The target is the bacterial molybdopterin synthase catalytic subunit: MKITCLQVNPTMYHLIQQIKKHPDYHQCGMILCHEGVVRQTSICGKKVSRLRVDVNTGALQKIIAHYQAKPGIVDVLVEIYEQVDLNVGDTIMFLVVAGDVRDNVIETLTEALNDIKTSVTTKTEYYAE

The starting antibody Fv, numbered sequentially along each chain (H: heavy, L: light, target residues unprefixed), is: VH: DVQLQESGPSLVKPSQTLSLTCSVTGDSDVLEQLSWIRKFPGNRLEYMGYVSLIGRTDYNPSLKSRISITRDTSKNQYYLDLNSVTTEDTATYYCANYYFYYWGQGTLVTVSA VL: DIVLTQSPATLSVTPGNSVSLSCRASQSVEGLLHWYQQKSHESPRLLIKYATRRISGIPSRFRGRGRGTRFRLSINSVETEDFGMYFCQQSSGDTLTFGGGTKLEIK

In silico complex, binder last:
Amino acid sequence: MKITCLQVNPTMYHLIQQIKKHPDYHQCGMILCHEGVVRQTSICGKKVSRLRVDVNTGALQKIIAHYQAKPGIVDVLVEIYEQVDLNVGDTIMFLVVAGDVRDNVIETLTEALNDIKTSVTTKTEYYAE
Amino acid sequence: DVQLQESGPSLVKPSQTLSLTCSVTGDSDVLEQLSWIRKFPGNRLEYMGYVSLIGRTDYNPSLKSRISITRDTSKNQYYLDLNSVTTEDTATYYCANYYFYYWGQGTLVTVSA
Amino acid sequence: DIVLTQSPATLSVTPGNSVSLSCRASQSVEGLLHWYQQKSHESPRLLIKYATRRISGIPSRFRGRGRGTRFRLSINSVETEDFGMYFCQQSSGDTLTFGGGTKLEIK
Repeated sequence: MKITCLQVNPTMYHLIQQIKKHPDYHQCGMILCHEGVVRQTSICGKKVSRLRVDVNTGALQKIIAHYQAKPGIVDVLVEIYEQVDLNVGDTIMFLVVAGDVRDNVIETLTEALNDIKTSVTTKTEYYAE
Repeated sequence: DVQLQESGPSLVKPSQTLSLTCSVTGDSDVLEQLSWIRKFPGNRLEYMGYVSLIGRTDYNPSLKSRISITRDTSKNQYYLDLNSVTTEDTATYYCANYYFYYWGQGTLVTVSA
Repeated sequence: DIVLTQSPATLSVTPGNSVSLSCRASQSVEGLLHWYQQKSHESPRLLIKYATRRISGIPSRFRGRGRGTRFRLSINSVETEDFGMYFCQQSSGDTLTFGGGTKLEIK
């Protein structure tokens, strides 16, 4: 008996492959990827044991749509792990921006990430000890 | 070169659950963000919902109490369940990829006694 | 929900002539308006994303314009393969919605 385990592809692989299926993929000169992870130390210096994220879905959809429509942008993809406990080192979110040229892509990723962090996500940190 | 195909019963009785499968071929190791759309008699299209690459769902509010979209990632299959159907749910049902660029051929589901 | 109103409901045209199809949104969708063609017994076909971006492989006779609440799809020199239904769709609101469609008939 032979059991073959298929290689499990990570979520970022699927996001990139989804972009490559975009009908305008030929216009892409850059795909820029951000993966947010749970740090061991919070901004205030406390040791984090786990993190939970809540997402305002309406706000998220509007932010994605806004940046997807910007000139030079092919796509903006976001996946956020919400309403589950995340351990230190776990992924919080993926943000992927594909577009024609570097300046457009980098600017879009920066602005979209900031908008998501300020308007979409609410984080609850749980501390060790 | 992705292909999508809907399958399931063409006739469902009122009050039952409508269950459809979308099978994705042509790219077997790649998951999809997969959407369901339906077209009523009279050519009205309605977005129903999607399931994301990490399994999050988003549903049309008009259907939220009755709809479930799930998947089997090992089979690259996506499922639509619509509970408590009425004759108003008679429509052609489509699955489509994230960009609404690849569509299945559609399957007509009639709800009648 | 954002309501999309397409007009006219039906257009009859002789091949070779040009047409313009209208889509009006009940509130601003900015540039987040997309156009589809659906021929009899076929699935919808994406033509234009973001009001003006023609999808790869779509003939240049298809042109989209508009922003905010008023959008148009123009077809220059209509060909016999162009008849069918045309739908607009918005992606700005809390849920995606489609217009009621315009039927293009070859006369």

All structures and binding effects described here are computed predictions, and none has been measured.

## H:L31H, H:I54F and L:I55V

H:Leu31 touches His14 and hydrogen-bonds to it through its backbone, H:Ile54 lies against Thr11, Glu79, Ile80 and Tyr81, and L:Ile55 meets Pro23. What do H:L31H, H:I54F and L:I55V do to binding?

Nothing notable; predicted binding holds steady, and the starting design remains the running best. Both new rings reach Pro10, and H:Phe54 adds Phe94 and a backbone bond to Glu79. These gains may offset the contacts given up at His14 and Pro23.

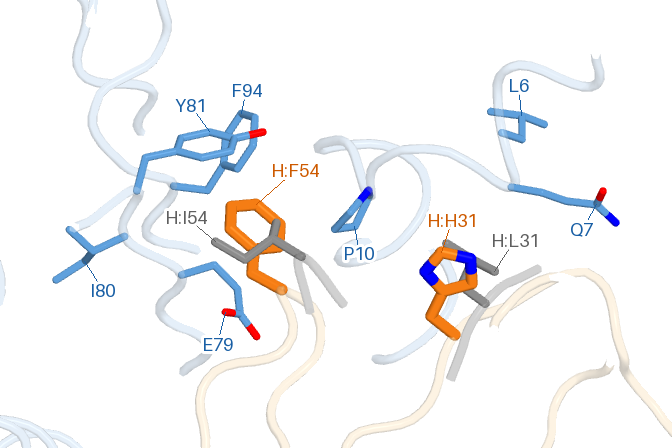
H:I54F and H:L31H near Pro10, Glu79 and Tyr81, with old side chains gray, new ones orange and target residues blue. In every panel, a dashed line is a polar contact in that particular model; only those that persist from model to model count as bonds in the text.

## H:L31P

In CDR-H1, H:Leu31 holds His14 through both packing and a backbone hydrogen bond. Is H:L31P worth making?

Not for binding; no change is expected, and leucine stays. Proline still touches His14 but loses the bond, perhaps compensated by a new one from H:Ser28 to Lys21.

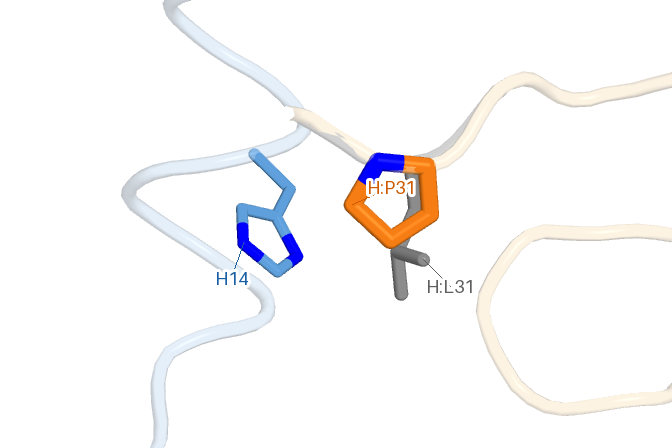
H:L31P beside His14.

## H:I54P, H:Y101G and L:R53F

H:Ile54 covers Glu79 through Tyr81, H:Tyr101 rests on Pro23, and L:Arg53 hydrogen-bonds to the backbone of Ala69, Lys70 and Ile73. Should I expect H:I54P, H:Y101G and L:R53F to boost binding?

No, expect a steep decline. The variant cannot be placed reliably on the target. Phenylalanine lacks arginine's hydrogen-bond donors, and proline and glycine may reshape their loops, so any of the three could be responsible.

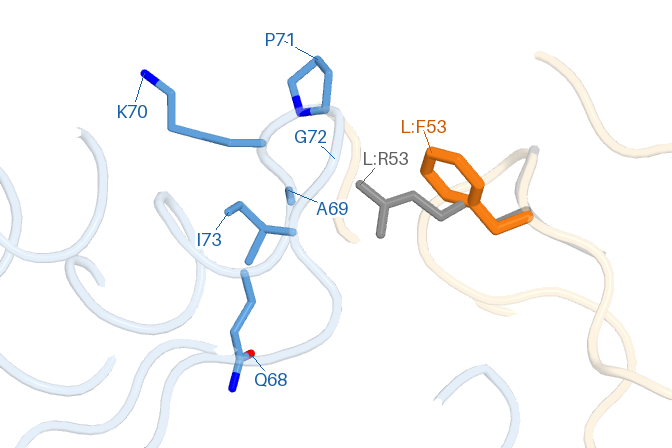
L:R53F laid onto the earlier pose, near Ala69, Lys70 and Ile73.

## H:D29N, H:Y98K and L:E30M

The backbone of H:Asp29 bonds to Asn9, H:Tyr98 touches Gln18 and Leu77 while bonding to Gln68, and L:Glu30 has no lasting contact. Is the variant with H:D29N, H:Y98K and L:E30M a stronger binder?

No, it is predicted to bind about as well and is set aside. H:Asn29 and L:Met30 have no steady partners, but H:Lys98 bonds to the Val76 backbone. H:Tyr99 takes over the Gln68 bond, which may cushion the loss of the neighboring ring.

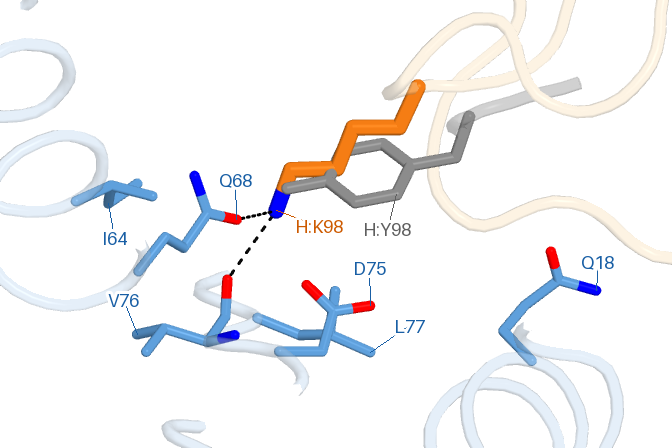
H:Y98K among Gln18, Gln68, Val76 and Leu77.

## H:L53F

H:Leu53 in CDR-H2 nestles against His14 and Leu15, with its backbone bonded to Glu79. If I introduce H:L53F, what happens to binding?

Predicted binding decreases. No dependable pose emerges, so the new contacts are unknown. A rigid ring may fit poorly where leucine meets the target helix.

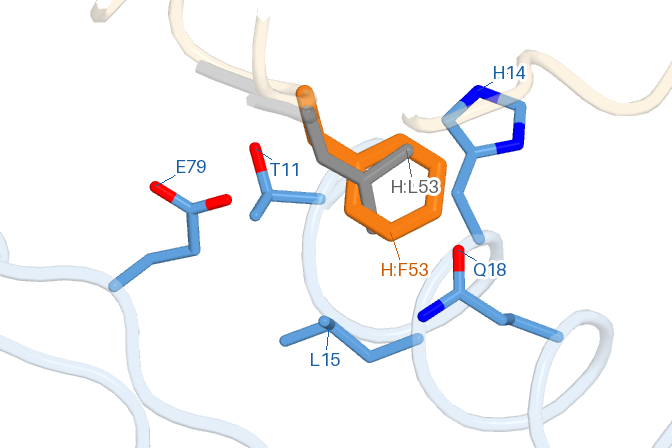
H:L53F near His14, Leu15 and Glu79.

## H:Y50H, H:I54Q and L:Y50L

H:Tyr50 bonds to Gln61, H:Ile54 lies along Glu79 through Tyr81, and L:Tyr50 bonds to Gln68 while touching it and Ala69. What do H:Y50H, H:I54Q and L:Y50L do to binding?

Modelled binding hardly moves, so the running best stands. H:His50 lets go of Gln61, H:Gln54 keeps only Glu79, and L:Leu50 touches Gln68. Several hydrogen bonds vanish, including two to Glu79, though new ones from L:Lys49 to His22 and L:Arg53 to the Gln68 backbone may compensate.

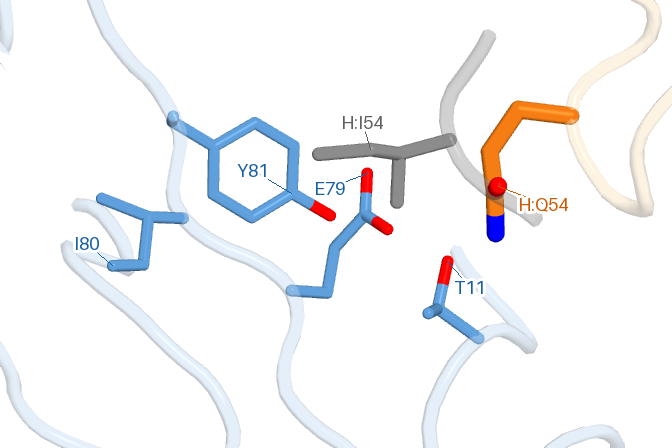
H:I54Q beside Thr11, Glu79, Ile80 and Tyr81.

## H:S52R, H:Y102V and L:S92A

H:Ser52 hydrogen-bonds to Glu79, whereas H:Tyr102 only grazes Lys21 and L:Ser92 brushes Lys62. Are H:S52R, H:Y102V and L:S92A worth making?

Probably not; binding is predicted to fall sharply, leaving no trustworthy pose. Arginine complements the charge of Glu79 but may be too long for the space serine occupies. The other two substitutions could also contribute.

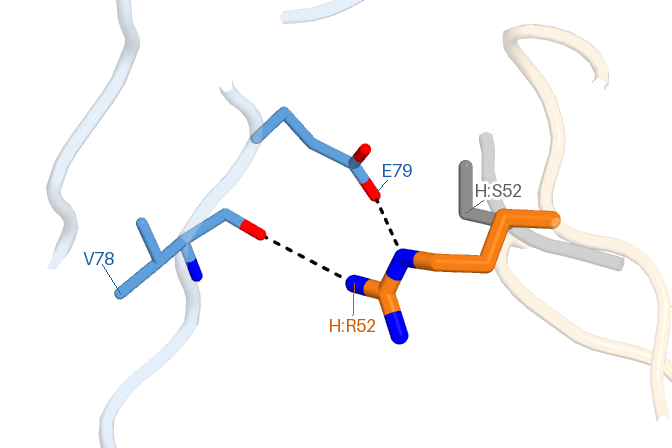
H:S52R beside Val78 and Glu79.

## H:Y50F, H:I54V and L:S92T

H:Tyr50 bonds to Gln61, H:Ile54 sits against Thr11 and the Glu79 strand, and L:Ser92 scarcely reaches Lys62. Should I expect H:Y50F, H:I54V and L:S92T to boost binding?

No, expect a decline, with the placement now uncertain. Although the substitutions are conservative, they remove a hydrogen-bonding hydroxyl and shorten a packed side chain. Their effects cannot be separated here.

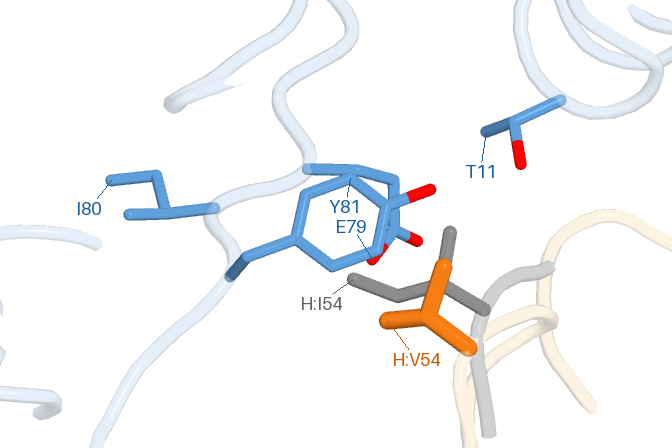
H:I54V near Thr11, Glu79, Ile80 and Tyr81.

## H:I54V

H:Ile54 in CDR-H2 spans Thr11, Glu79, Ile80 and Tyr81. Is the variant with H:I54V alone a stronger binder?

No, it is a weaker binder in the prediction, again without a settled pose. Isoleucine's extra carbon may help it fit this surface. This substitution could be enough to account for the previous variant's decline.

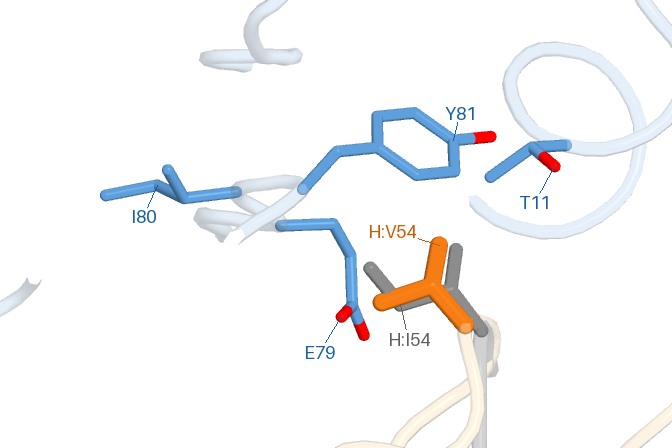
H:I54V alone, with Thr11, Glu79, Ile80 and Tyr81.

## H:E32S

H:Glu32 in CDR-H1 forms a salt bridge with Lys21. If I introduce H:E32S, what happens to binding?

Predicted binding increases greatly, and this variant becomes the running best. H:Ser32 sits against Gln18, and the H:Leu31 backbone gains a bond to that residue. H:Tyr102 now bonds to the Lys21 backbone and the L:Ser56 backbone to Asp24, while H:Tyr99 releases Gln18 and H:Tyr98 loses its Gln68 bond. Holding a charged glutamate here may cost more than its salt bridge returns, especially as H:Asp27 already pairs with Lys21.

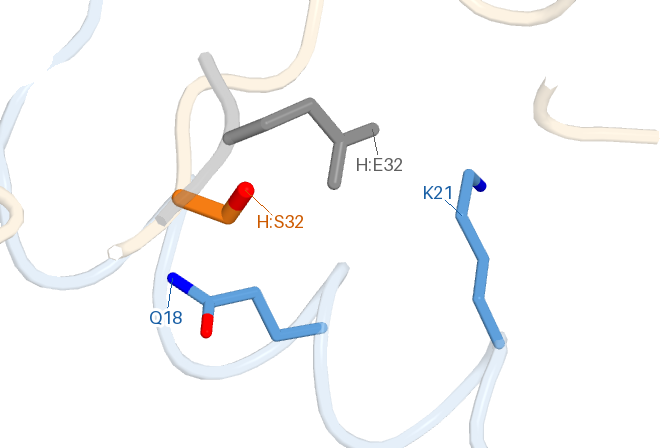
H:E32S beside Gln18 and Lys21.

## H:I54Y

In the new running best, H:Ile54 touches Glu79, Ile80 and Tyr81. What does H:I54Y do to binding?

It greatly weakens predicted binding. Tyrosine keeps Glu79 and Tyr81 but loses Ile80. The recently gained bonds to Gln18 and Asp24 also disappear, as does the H:Tyr98 contact with Leu77, suggesting a shift across the interface. Bulk alone is an incomplete explanation, since phenylalanine is tolerated in an earlier combination.

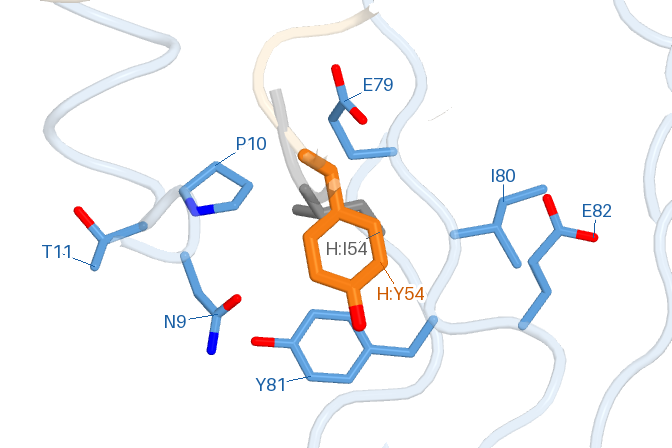
H:I54Y near Glu79, Ile80 and Tyr81.

## L:Y50Q

L:Tyr50 in CDR-L2 lies over Gln68 and Ala69 and hydrogen-bonds to Gln68. Is L:Y50Q worth making?

Not for binding; little change is expected, and the running best keeps tyrosine. Glutamine touches only Ala69, but a new salt bridge from framework residue L:Lys49 to Asp24 may make up the difference.

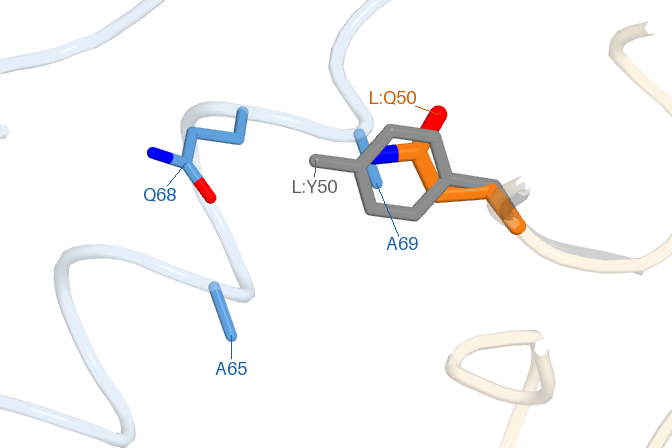
L:Y50Q beside Ala65, Gln68 and Ala69.

## H:V30I, H:S32F and H:Y102W

H:Val30 touches Gln17 and Lys21, H:Ser32 meets Gln18, and H:Tyr102 bonds to the Lys21 backbone. Should I expect H:V30I, H:S32F and H:Y102W to boost binding?

Yes, a boost is predicted, and all three enter the running best. H:Ile30 extends its reach to Gln18, H:Phe32 also rests on Gln18, and H:Trp102 trades the hydrogen bond for packing against Lys21. Larger nonpolar side chains probably cover this helix more fully, though none can be credited alone. Serine and phenylalanine at H:32 are both uncharged, which may matter more than their size.

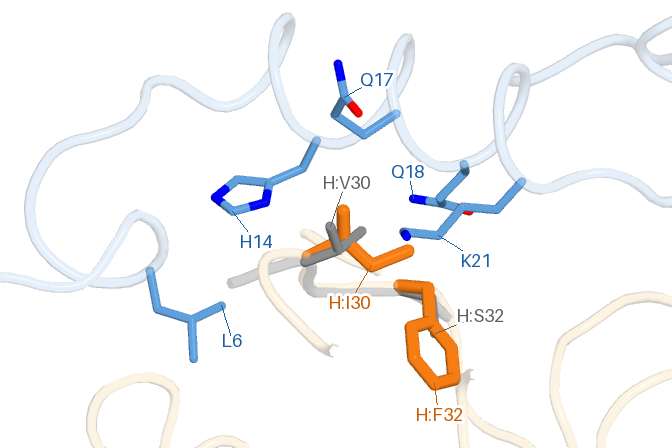
H:V30I and H:S32F near Gln17, Gln18 and Lys21.

## H:D58N

H:Asp58 in CDR-H2 rests against Thr57. Is the H:D58N variant a stronger binder?

No, it is computed to bind about as well and is not carried forward. Asparagine keeps Thr57 and adds a hydrogen bond to Gln61, which may merely replace one made to water.

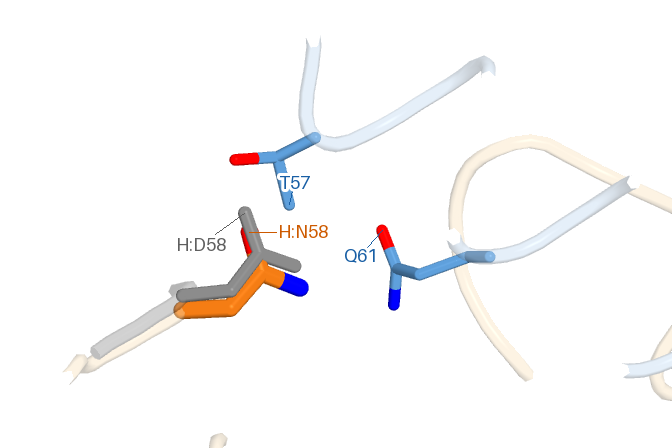
H:D58N beside Thr57 and Gln61.

## H:L53K, H:I54A and H:D58T

H:Leu53 contacts Thr11, His14, Leu15 and Glu79, H:Ile54 covers Glu79 through Tyr81, and H:Asp58 touches Thr57. If I introduce H:L53K, H:I54A and H:D58T, what happens to binding?

Predicted binding decreases sharply, and the antibody docks differently. H:Lys53 bonds to the backbone of Gln68, Ala69, Lys70 and Ile73, while H:Ala54 only skims Asp24 and Gln27, and H:Thr58 grazes Pro23. Losing the adjacent hydrophobic side chains plausibly unseats CDR-H2, although no single substitution is isolated.

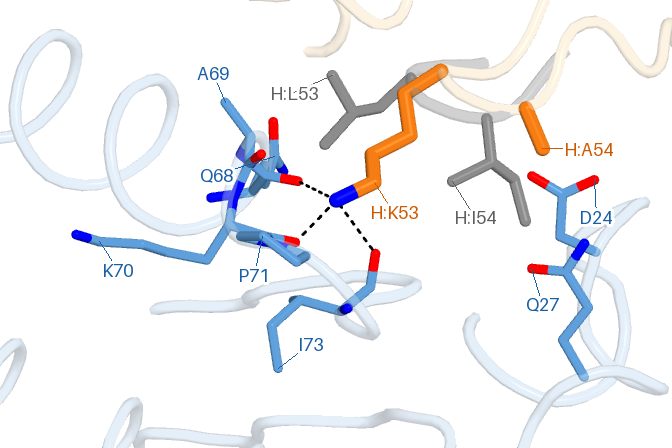
H:L53K and H:I54A near Asp24, Gln68 and Ile73, with the old binder laid onto the new pose.

## H:D58Y, H:Y98H and L:Y50Q

H:Asp58 touches Thr57, H:Tyr98 bonds to Asp75 and lies against it and Leu77, and L:Tyr50 engages Gln68 and Ala69. What do H:D58Y, H:Y98H and L:Y50Q do to binding?

They strengthen predicted binding, and all are kept. H:Tyr58 spans Thr57 and Gln61, H:His98 preserves tyrosine's contacts, and L:Gln50 retains Ala69. The H:Ile54 backbone gains a bond to Glu79, while L:Lys49 reaches Asp24 and the Val74 backbone. Since L:Y50Q alone changes little in an earlier design, the gain may come from the heavy-chain substitutions or from the combination.

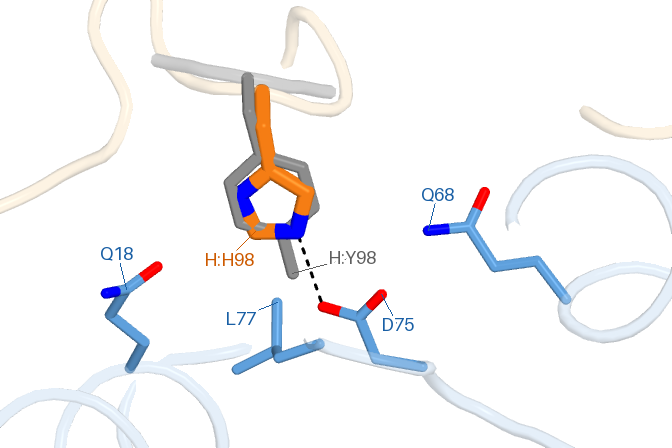
H:Y98H among Gln18, Gln68, Asp75 and Leu77.

## What does this target want from a binder?

The best design overall carries H:V30I, H:E32F, H:D58Y, H:Y98H, H:Y102W and L:Y50Q. Its interface is confidently modelled, and it is predicted to bind far better than the start.

Its sequence is: VH: DVQLQESGPSLVKPSQTLSLTCSVTGDSDILFQLSWIRKFPGNRLEYMGYVSLIGRTYYNPSLKSRISITRDTSKNQYYLDLNSVTTEDTATYYCANHYFYWWGQGTLVTVSA VL: DIVLTQSPATLSVTPGNSVSLSCRASQSVEGLLHWYQQKSHESPRLLIKQATRRISGIPSRFRGRGRGTRFRLSINSVETEDFGMYFCQQSSGDTLTFGGGTKLEIK

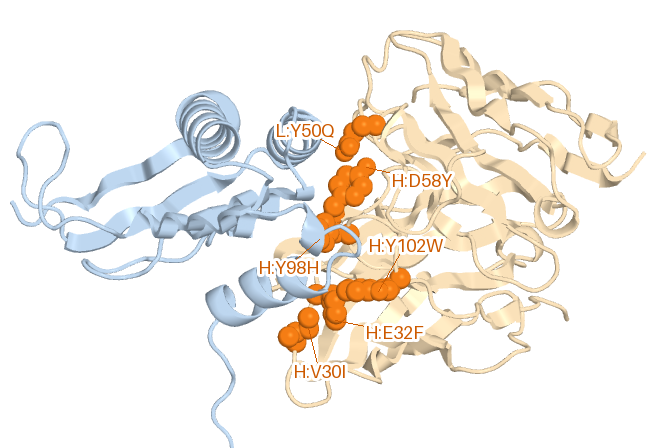
The final complex, with the target pale blue, the binder pale orange and side chains that differ from the start as orange spheres.

The predictions favor keeping H:Ser52, H:Leu53 and H:Ile54 around Glu79: a small hydrogen-bond donor followed by two aliphatic side chains. Phenylalanine at H:53, and valine or tyrosine at H:54, each lower predicted binding, although H:54 accepts phenylalanine or glutamine in combinations.

Against the helix bearing Gln18 and Lys21, they favor an uncharged residue at H:32, the clearest gain from a single substitution, and the fuller packing of H:Ile30, H:Phe32 and H:Trp102 as a set. H:Tyr58 over Thr57 and Gln61, H:His98 at Asp75 and L:Gln50 at Ala69 are likewise favored together.

They also argue for retaining the backbone-directed bonds of L:Arg53 and the ring of H:Tyr101 on Pro23, and for avoiding arginine at H:52 or lysine at H:53, though that evidence comes only from combined substitutions. An added hydrogen bond need not improve predicted binding, and a salt bridge can be worth giving up.